# Fitting an antibody to an ArsR-type helix-turn-helix domain

How does an antibody grip a surface where greasy and charged groups sit side by side? That is the problem posed by this HTH arsR-type domain-containing protein from the Terrabacteria group. The site combines a largely hydrophobic C-terminal tail with helices bearing glutamate and arginine, whose charges are costly to bury without a polar partner.

Target sequence: MSEWTFLTNHAQVLLCIFRNGRLTAREIAEIVGITERAVQRILDDLENAGYISRFRDGRKNRYEIHQELPMRHPAQRGRAIKDILELLTMPYL

Starting antibody Fv: VH: EVQLVQSGAEVKKPGESLKISCKGSGYTSTYYVTGWVRQMPGKGLEWMGLISPSYGTTEYSPSFQGQVTISADKSITTAYLQWSSLKASDTAMYYCARNGILIRERKASWGQGTLVTVSS VL: DIVMTQTPLSSPVTLGQPASISCRSSQSLLDIYGLELLSWLQQRPGQPPRLLIYEASNRASGVPDRFSGSGAGTDFTLKISRVEAEDVGVYYCMQKLQEPLTFGGGTKVEIK

Predicted complex (target, then binder):
Amino acid sequence: MSEWTFLTNHAQVLLCIFRNGRLTAREIAEIVGITERAVQRILDDLENAGYISRFRDGRKNRYEIHQELPMRHPAQRGRAIKDILELLTMPYL
Amino acid sequence: EVQLVQSGAEVKKPGESLKISCKGSGYTSTYYVTGWVRQMPGKGLEWMGLISPSYGTTEYSPSFQGQVTISADKSITTAYLQWSSLKASDTAMYYCARNGILIRERKASWGQGTLVTVSS
Amino acid sequence: DIVMTQTPLSSPVTLGQPASISCRSSQSLLDIYGLELLSWLQQRPGQPPRLLIYEASNRASGVPDRFSGSGAGTDFTLKISRVEAEDVGVYYCMQKLQEPLTFGGGTKVEIK
Repeated sequence: MSEWTFLTNHAQVLLCIFRNGRLTAREIAEIVGITERAVQRILDDLENAGYISRFRDGRKNRYEIHQELPMRHPAQRGRAIKDILELLTMPYL
Repeated sequence: EVQLVQSGAEVKKPGESLKISCKGSGYTSTYYVTGWVRQMPGKGLEWMGLISPSYGTTEYSPSFQGQVTISADKSITTAYLQWSSLKASDTAMYYCARNGILIRERKASWGQGTLVTVSS
Repeated sequence: DIVMTQTPLSSPVTLGQPASISCRSSQSLLDIYGLELLSWLQQRPGQPPRLLIYEASNRASGVPDRFSGSGAGTDFTLKISRVEAEDVGVYYCMQKLQEPLTFGGGTKVEIK
């Protein structure tokens, strides 16, 4: 059986914090299926590229997502990241 | 803030067709879901199904599958609920509800309701 | 289908006193992101439902802080700390974890 998926781990981590901004890095790691260290590296990448800002609120991190920034791949540069976030977290009712 | 305006009350006979509407006004993203809820006289709420206009997908509660058609018009942010042949048991209040995902669920909007009366 | 059971069916309350409404689901409403996908709706007499609480404990915009939600897993509670006349109506819990979306049977809050 194929083991590939449509989303990179960067996208998965971003979706986690978009859906629940109070998740710890350990919780994100469990959801995405990667190590906590990999999660921290991904969060660093996202922050360094300007897609998120990190804050502390007691023992938990909070995130601000800069949703208007463009997708990174040249094929999708005309689209903001909010488009994929909205698509993949579309709410019921 | 998004306002949902439903079409007016309907009085119909069994066997007639009907299409009611739910139109959004105000600013919204293109990624939203419009759901339909039935409330029979004096009863609770029942989820009928939903539509995602951006992807043209619909989902129905098993209780309503094949009983109604949910559709939408992408160009004017209107969703529809349609019967091909009404029954007296379709007498109820019908609500639409919409959630935008740009700002998490805090602003779920409900339409004012459309009363459908089906009697001989 | 996830069955939602509300108690009580009716809650007559003296103005200014607290009210508490229970909702129990037939299975856990915890999603993979750690969110409890339980909402509370208020339906005032003659009006459409409106969202009060989402994700078990978050107040929707414009909802007074006398409304609070709590709970996890299968057991959830809506509390009104001091009931006002405008709080009369029927309250519904609703699960959003899986289709079909299902509602509790409703709890009527009324002034005695």

H: and L: mark the antibody's heavy and light chains, and unprefixed residues belong to the target. Numbering is sequential along each chain. All structures and changes in binding here are predictions, not measurements. Each trial is built on and compared with the parent, the best design so far.

## The light-chain edge and neighbouring heavy loops

Q: How would you describe the impact of L:G34L on binding?

A: Positive, the prediction says. The glycine in CDR-L1 only grazes N20, whereas leucine rests against L23 and E27. Adding a side chain probably covers surface that glycine leaves unused. Elsewhere, H:S29 gains a hydrogen bond to E86. This variant becomes the parent.

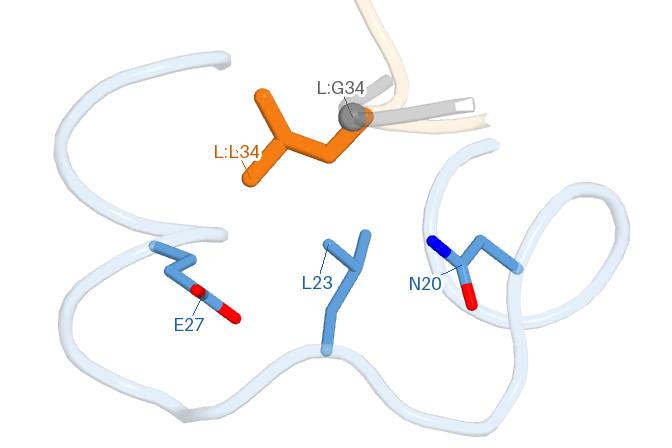
L:G34L, with the old residue in gray, the new side chain in orange and target residues N20, L23 and E27 in blue. Here and below, any dashes link polar atoms that lie close in one sampled model; the text goes by what most predictions agree on, which may be fewer bonds.

Q: Suppose someone swaps in H:Y55D and L:Y33I. Would that be an upgrade for binding?

A: No, a large predicted downgrade. In the parent, H:Y55 in CDR-H2 lies against L87 and M90 and hydrogen-bonds to the L87 backbone. L:Y33 in CDR-L1 contacts C16 and R19, and its backbone bonds to N20. The variant has no reliable modelled pose, so its contacts are unknown. Losing two aromatic rings may be costly, and aspartate is a poor match for a hydrophobic patch. The parent stays.

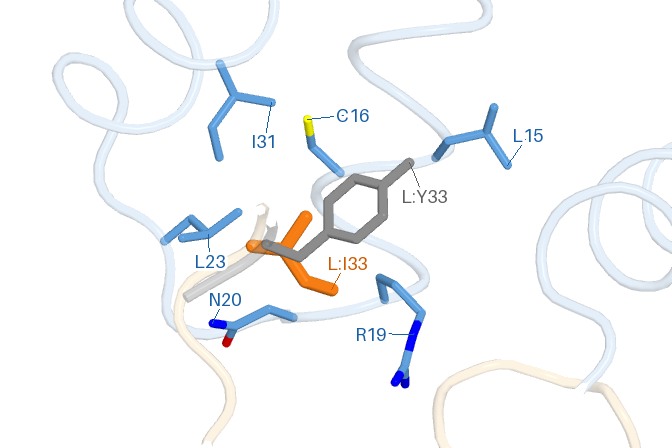
L:Y33I, with the variant laid onto the parent's pose, near target residues C16, R19 and N20.

Q: Does H:V33F with L:Y33F favour binding or disfavour it?

A: Disfavours it, in the model. At H:33 in CDR-H1, phenylalanine keeps valine's contacts with M90 and P91 but loses Y92, as does L:E99. L:F33 preserves the tyrosine's contacts. Looser packing around Y92 may be responsible, though the missing hydroxyl cannot be ruled out. Neither replacement is kept.

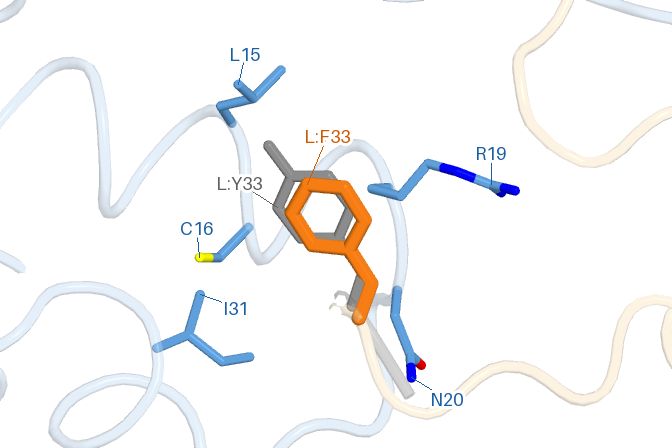
L:Y33F beside target residues C16, R19 and N20.

Q: What is the impact of H:S29Y together with L:L35E?

A: Strongly negative, by prediction. In CDR-H1, H:Y29 gives up serine's hydrogen bond to E86 and finds no stable partner. In CDR-L1, L:E35 loses leucine's packing against R19 but hydrogen-bonds to N20 and forms a salt bridge with R22. Other heavy-chain contacts with L87, Y92 and L93 disappear, although H:W47 gains one with L93. The new polar bonds apparently cannot repay the losses, and the parent stands.

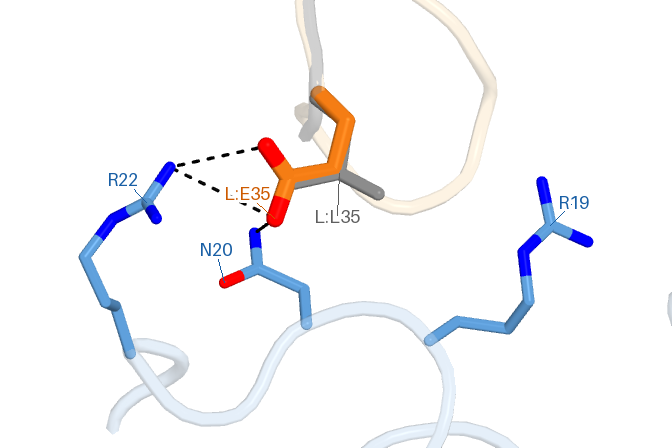
L:L35E beside target residues R19, N20 and R22.

## Around the tail and its preceding helix

Q: Would swapping in H:S52R and L:K96T be an upgrade?

A: Yes, a predicted upgrade. In CDR-H2, arginine settles against M90, which serine scarcely reaches. In CDR-L3, threonine surrenders lysine's hydrogen bonds to the Y92 and L93 backbone and only brushes those residues. H:A97 also loses L93. Arginine's reach may help, as may sparing a lysine from burial, but their effects cannot be separated. Both are carried forward.

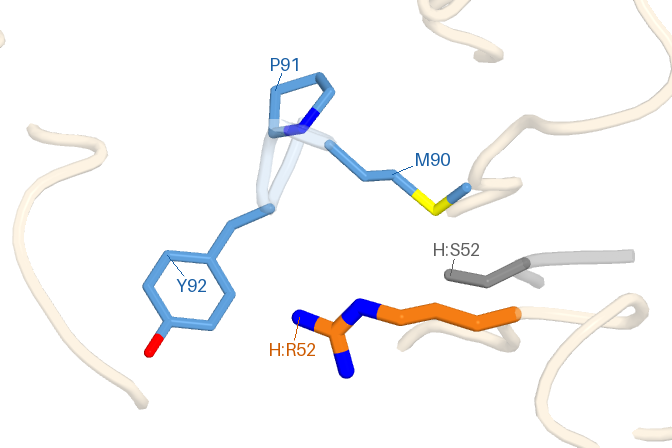
H:S52R beside target residues M90, P91 and Y92.

Q: Do H:V33Y and L:L101V favour binding or disfavour it?

A: Neither, it seems from the prediction. Tyrosine contacts P91 and Y92 just as valine does. Shortening L:L101 in CDR-L3 removes its steady contact with Y92 and L93, and H:R52 slips off M90. The larger ring might offset those losses. The parent is unchanged.

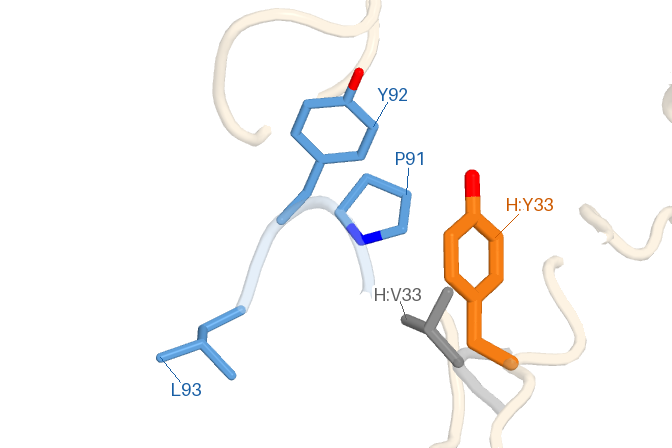
H:V33Y beside target residues P91, Y92 and L93.

Q: How would you describe the impact of H:Y31M?

A: Negligible, as modelled. This CDR-H1 tyrosine leans on L87 and M90, while methionine leans on E86 and L87. H:V33 also loses P91 and Y92. One bulky side chain seems to serve about as well as the other, and tyrosine stays.

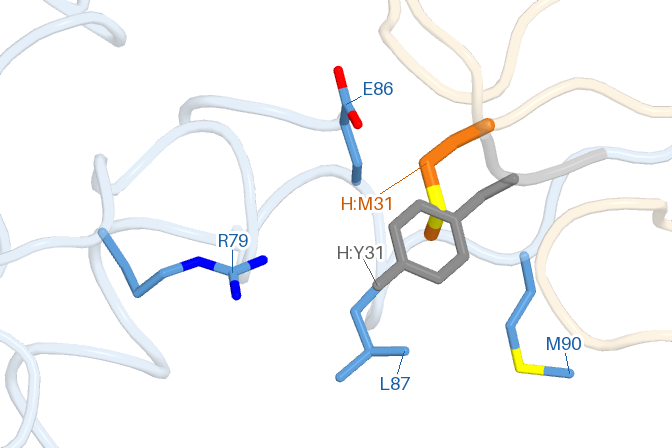
H:Y31M beside target residues E86, L87 and M90.

Q: Suppose someone swaps in H:Y31S. Is that an upgrade?

A: Yes, it is expected to be. Serine abandons the packing against L87 and M90 and instead hydrogen-bonds to E86, while H:V33 loses Y92. A small hydrogen-bond donor probably suits the nearby carboxylate better than the bulk of tyrosine or methionine. Serine joins the parent.

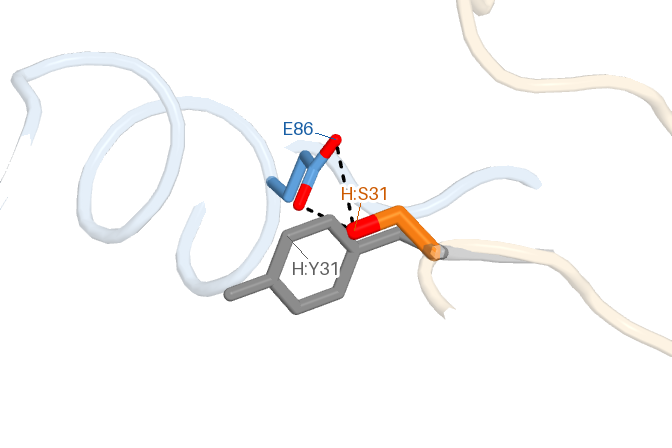
H:Y31S beside target residue E86, with the old binder laid onto the new pose.

## Across CDR-L1 and the heavy-chain loops

Q: Does L:L34F favour binding or disfavour it?

A: Disfavours it, according to the prediction. Phenylalanine touches L23 and E27, as leucine does. Across the interface, H:V33 trades P91 for Y92, and H:R52 gains Y92. These contacts offer no clear explanation, though a rigid ring may fit less comfortably. Leucine remains.

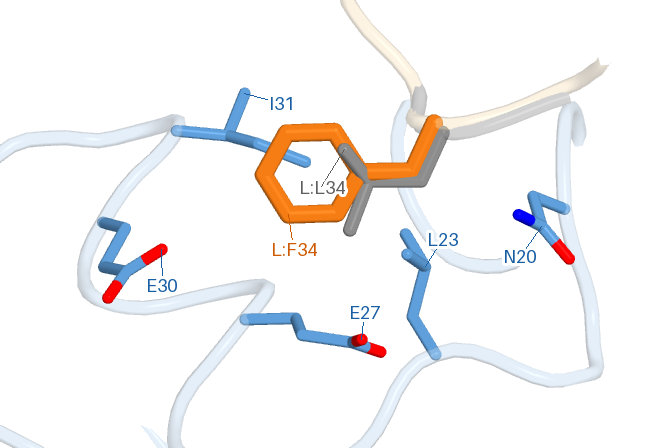
L:L34F among target residues including L23, E27 and I31.

Q: What impact does H:N99S have?

A: Very little, in the model. Asparagine in CDR-H3 contacts P91 and L93, and the shorter serine keeps only L93. This position's contact with P91 therefore looks dispensable. The parent retains asparagine.

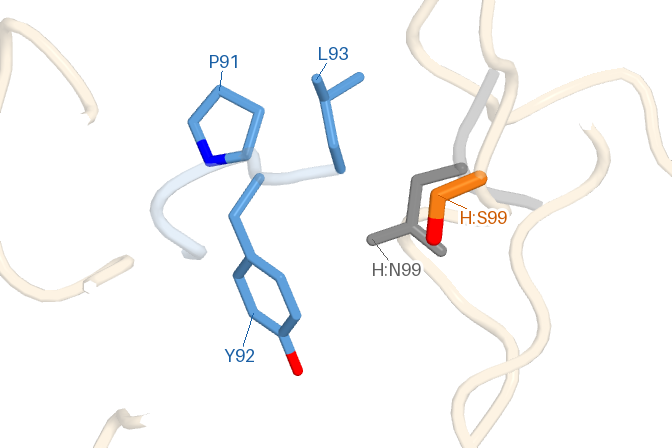
H:N99S beside target residues P91, Y92 and L93.

Q: Would H:S29Y alone be an upgrade?

A: No, a predicted downgrade. In this parent, neither serine nor tyrosine holds a steady target contact, and the variant even gains a hydrogen bond from H:N99 to the L93 backbone. The contacts do not explain the result, but the ring might disturb the shape of CDR-H1. Serine stays.

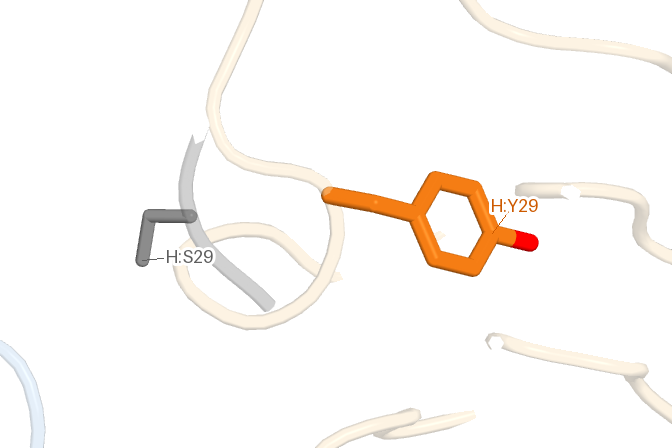
H:S29Y, with the old binder laid onto the new pose and no target residue close enough to draw.

Q: Does pairing H:Y55L with L:Y33G favour binding or disfavour it?

A: Disfavours it heavily, by prediction. H:L55 contacts E86 where tyrosine contacts M90. L:G33 keeps the backbone hydrogen bond to N20 but has no side chain to cover C16 and R19. H:L102 gains Q67. Lost aromatic packing is again a plausible cause, without singling out either tyrosine. Both stay in the parent.

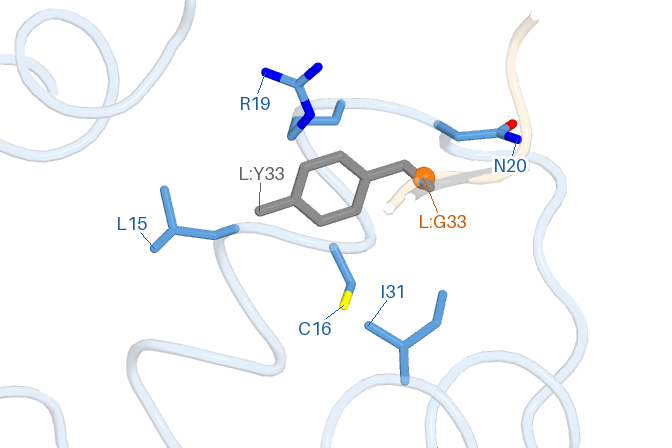
L:Y33G beside target residues C16, R19 and N20.

## The loops facing M90 to L93

Q: How would you describe the impact of H:V33Y with H:I103S?

A: Negligible, the model suggests. Valine contacts P91 and L93, while tyrosine contacts P91 and Y92 and hydrogen-bonds to the Y92 backbone. In CDR-H3, serine loses isoleucine's glancing contact with F18, and L:L101 lets go of Y92. Gains and losses may cancel, and neither replacement is kept.

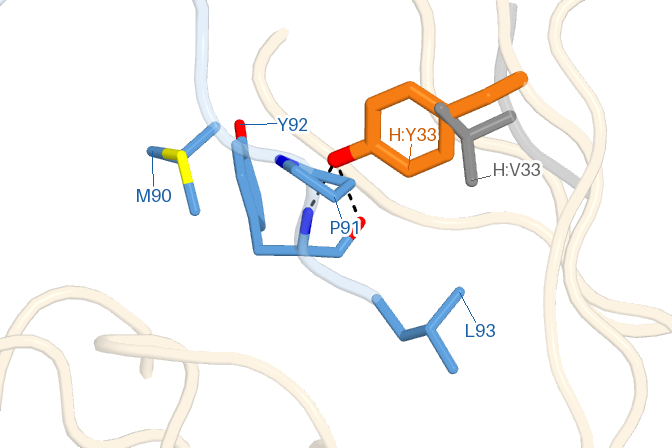
H:V33Y beside target residues M90, P91, Y92 and L93.

Q: Suppose someone swaps in H:R52F. Would that be an upgrade?

A: No, a computed downgrade. Both side chains rest against M90, so that contact does not explain the difference. Arginine's flexibility and polar tip may better suit a site edged by backbone carbonyls and E86. Arginine remains.

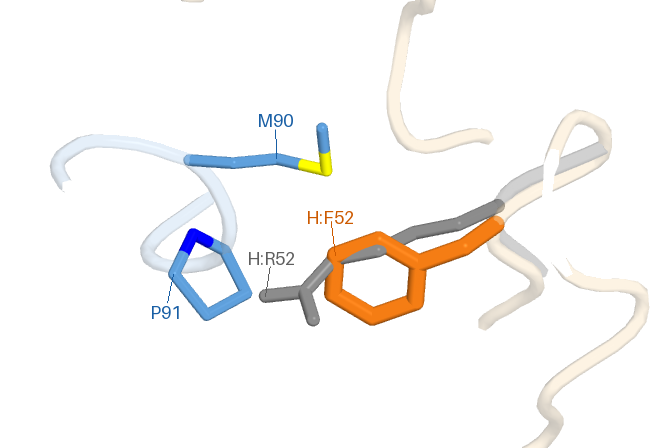
H:R52F beside target residues M90 and P91, with the old binder laid onto the new pose.

Q: Do H:R106Y and L:E99L favour binding or disfavour it?

A: They favour it, as predicted. In CDR-H3, arginine skims Y92, while tyrosine skims both Y92 and L93. In CDR-L3, leucine exchanges glutamate's packing against Y92 for a faint touch on P91. H:R52 gains contact with E86. Removing two charges near the hydrophobic tail may help, but the contacts say little and neither replacement is tested alone. Both are kept.

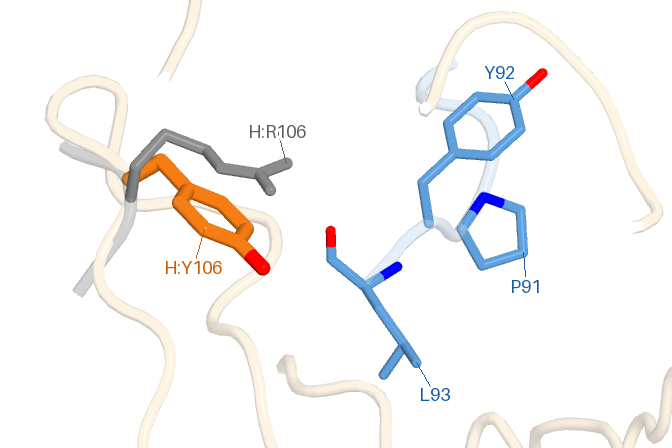
H:R106Y beside target residues P91, Y92 and L93.

## The whole interface

The best design carries H:Y31S, H:S52R, H:R106Y, L:G34L, L:K96T and L:E99L. It is predicted to bind far better than the start, with a confidently modelled interface.

Final sequence: VH: EVQLVQSGAEVKKPGESLKISCKGSGYTSTSYVTGWVRQMPGKGLEWMGLIRPSYGTTEYSPSFQGQVTISADKSITTAYLQWSSLKASDTAMYYCARNGILIREYKASWGQGTLVTVSS VL: DIVMTQTPLSSPVTLGQPASISCRSSQSLLDIYLLELLSWLQQRPGQPPRLLIYEASNRASGVPDRFSGSGAGTDFTLKISRVEAEDVGVYYCMQTLQLPLTFGGGTKVEIK

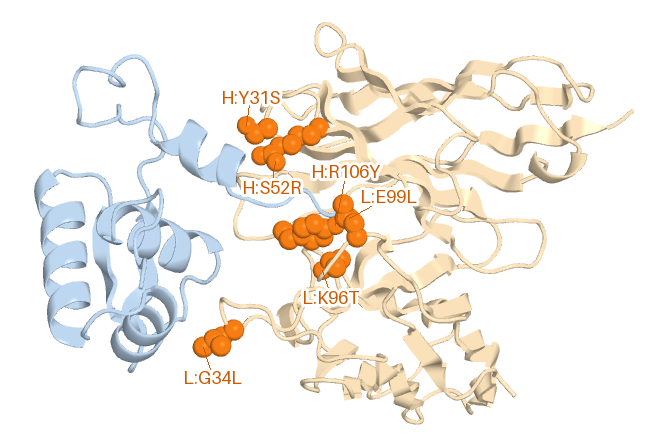
The final complex, with the target pale blue, the binder pale orange and side chains that differ from the start as orange spheres.

Around E86, the predictions favour hydrogen-bond donors. H:S31 and H:S54 bond to it, while H:R52 reaches the backbone of E86 and T89. H:Y55, H:I101 and H:L102 supply the surrounding packing.

For the tail from P91 to L93, they favour a mostly nonpolar, uncharged cradle, including H:V33, H:W47, H:L50, L:T96 and L:L101. At the other edge, they favour leucine at L:34 against L23 and E27, alongside the L:Y33 ring on C16 and R19 and a salt bridge from L:D31 to R19.

They argue against tyrosine at H:29, phenylalanine at H:52 or L:34, and removing the H:Y55 and L:Y33 rings together. Extra bulk alone brings no dependable predicted gain: the preferred design pairs polar partners for E86 with well-fitted nonpolar packing at the tail and the light-chain edge.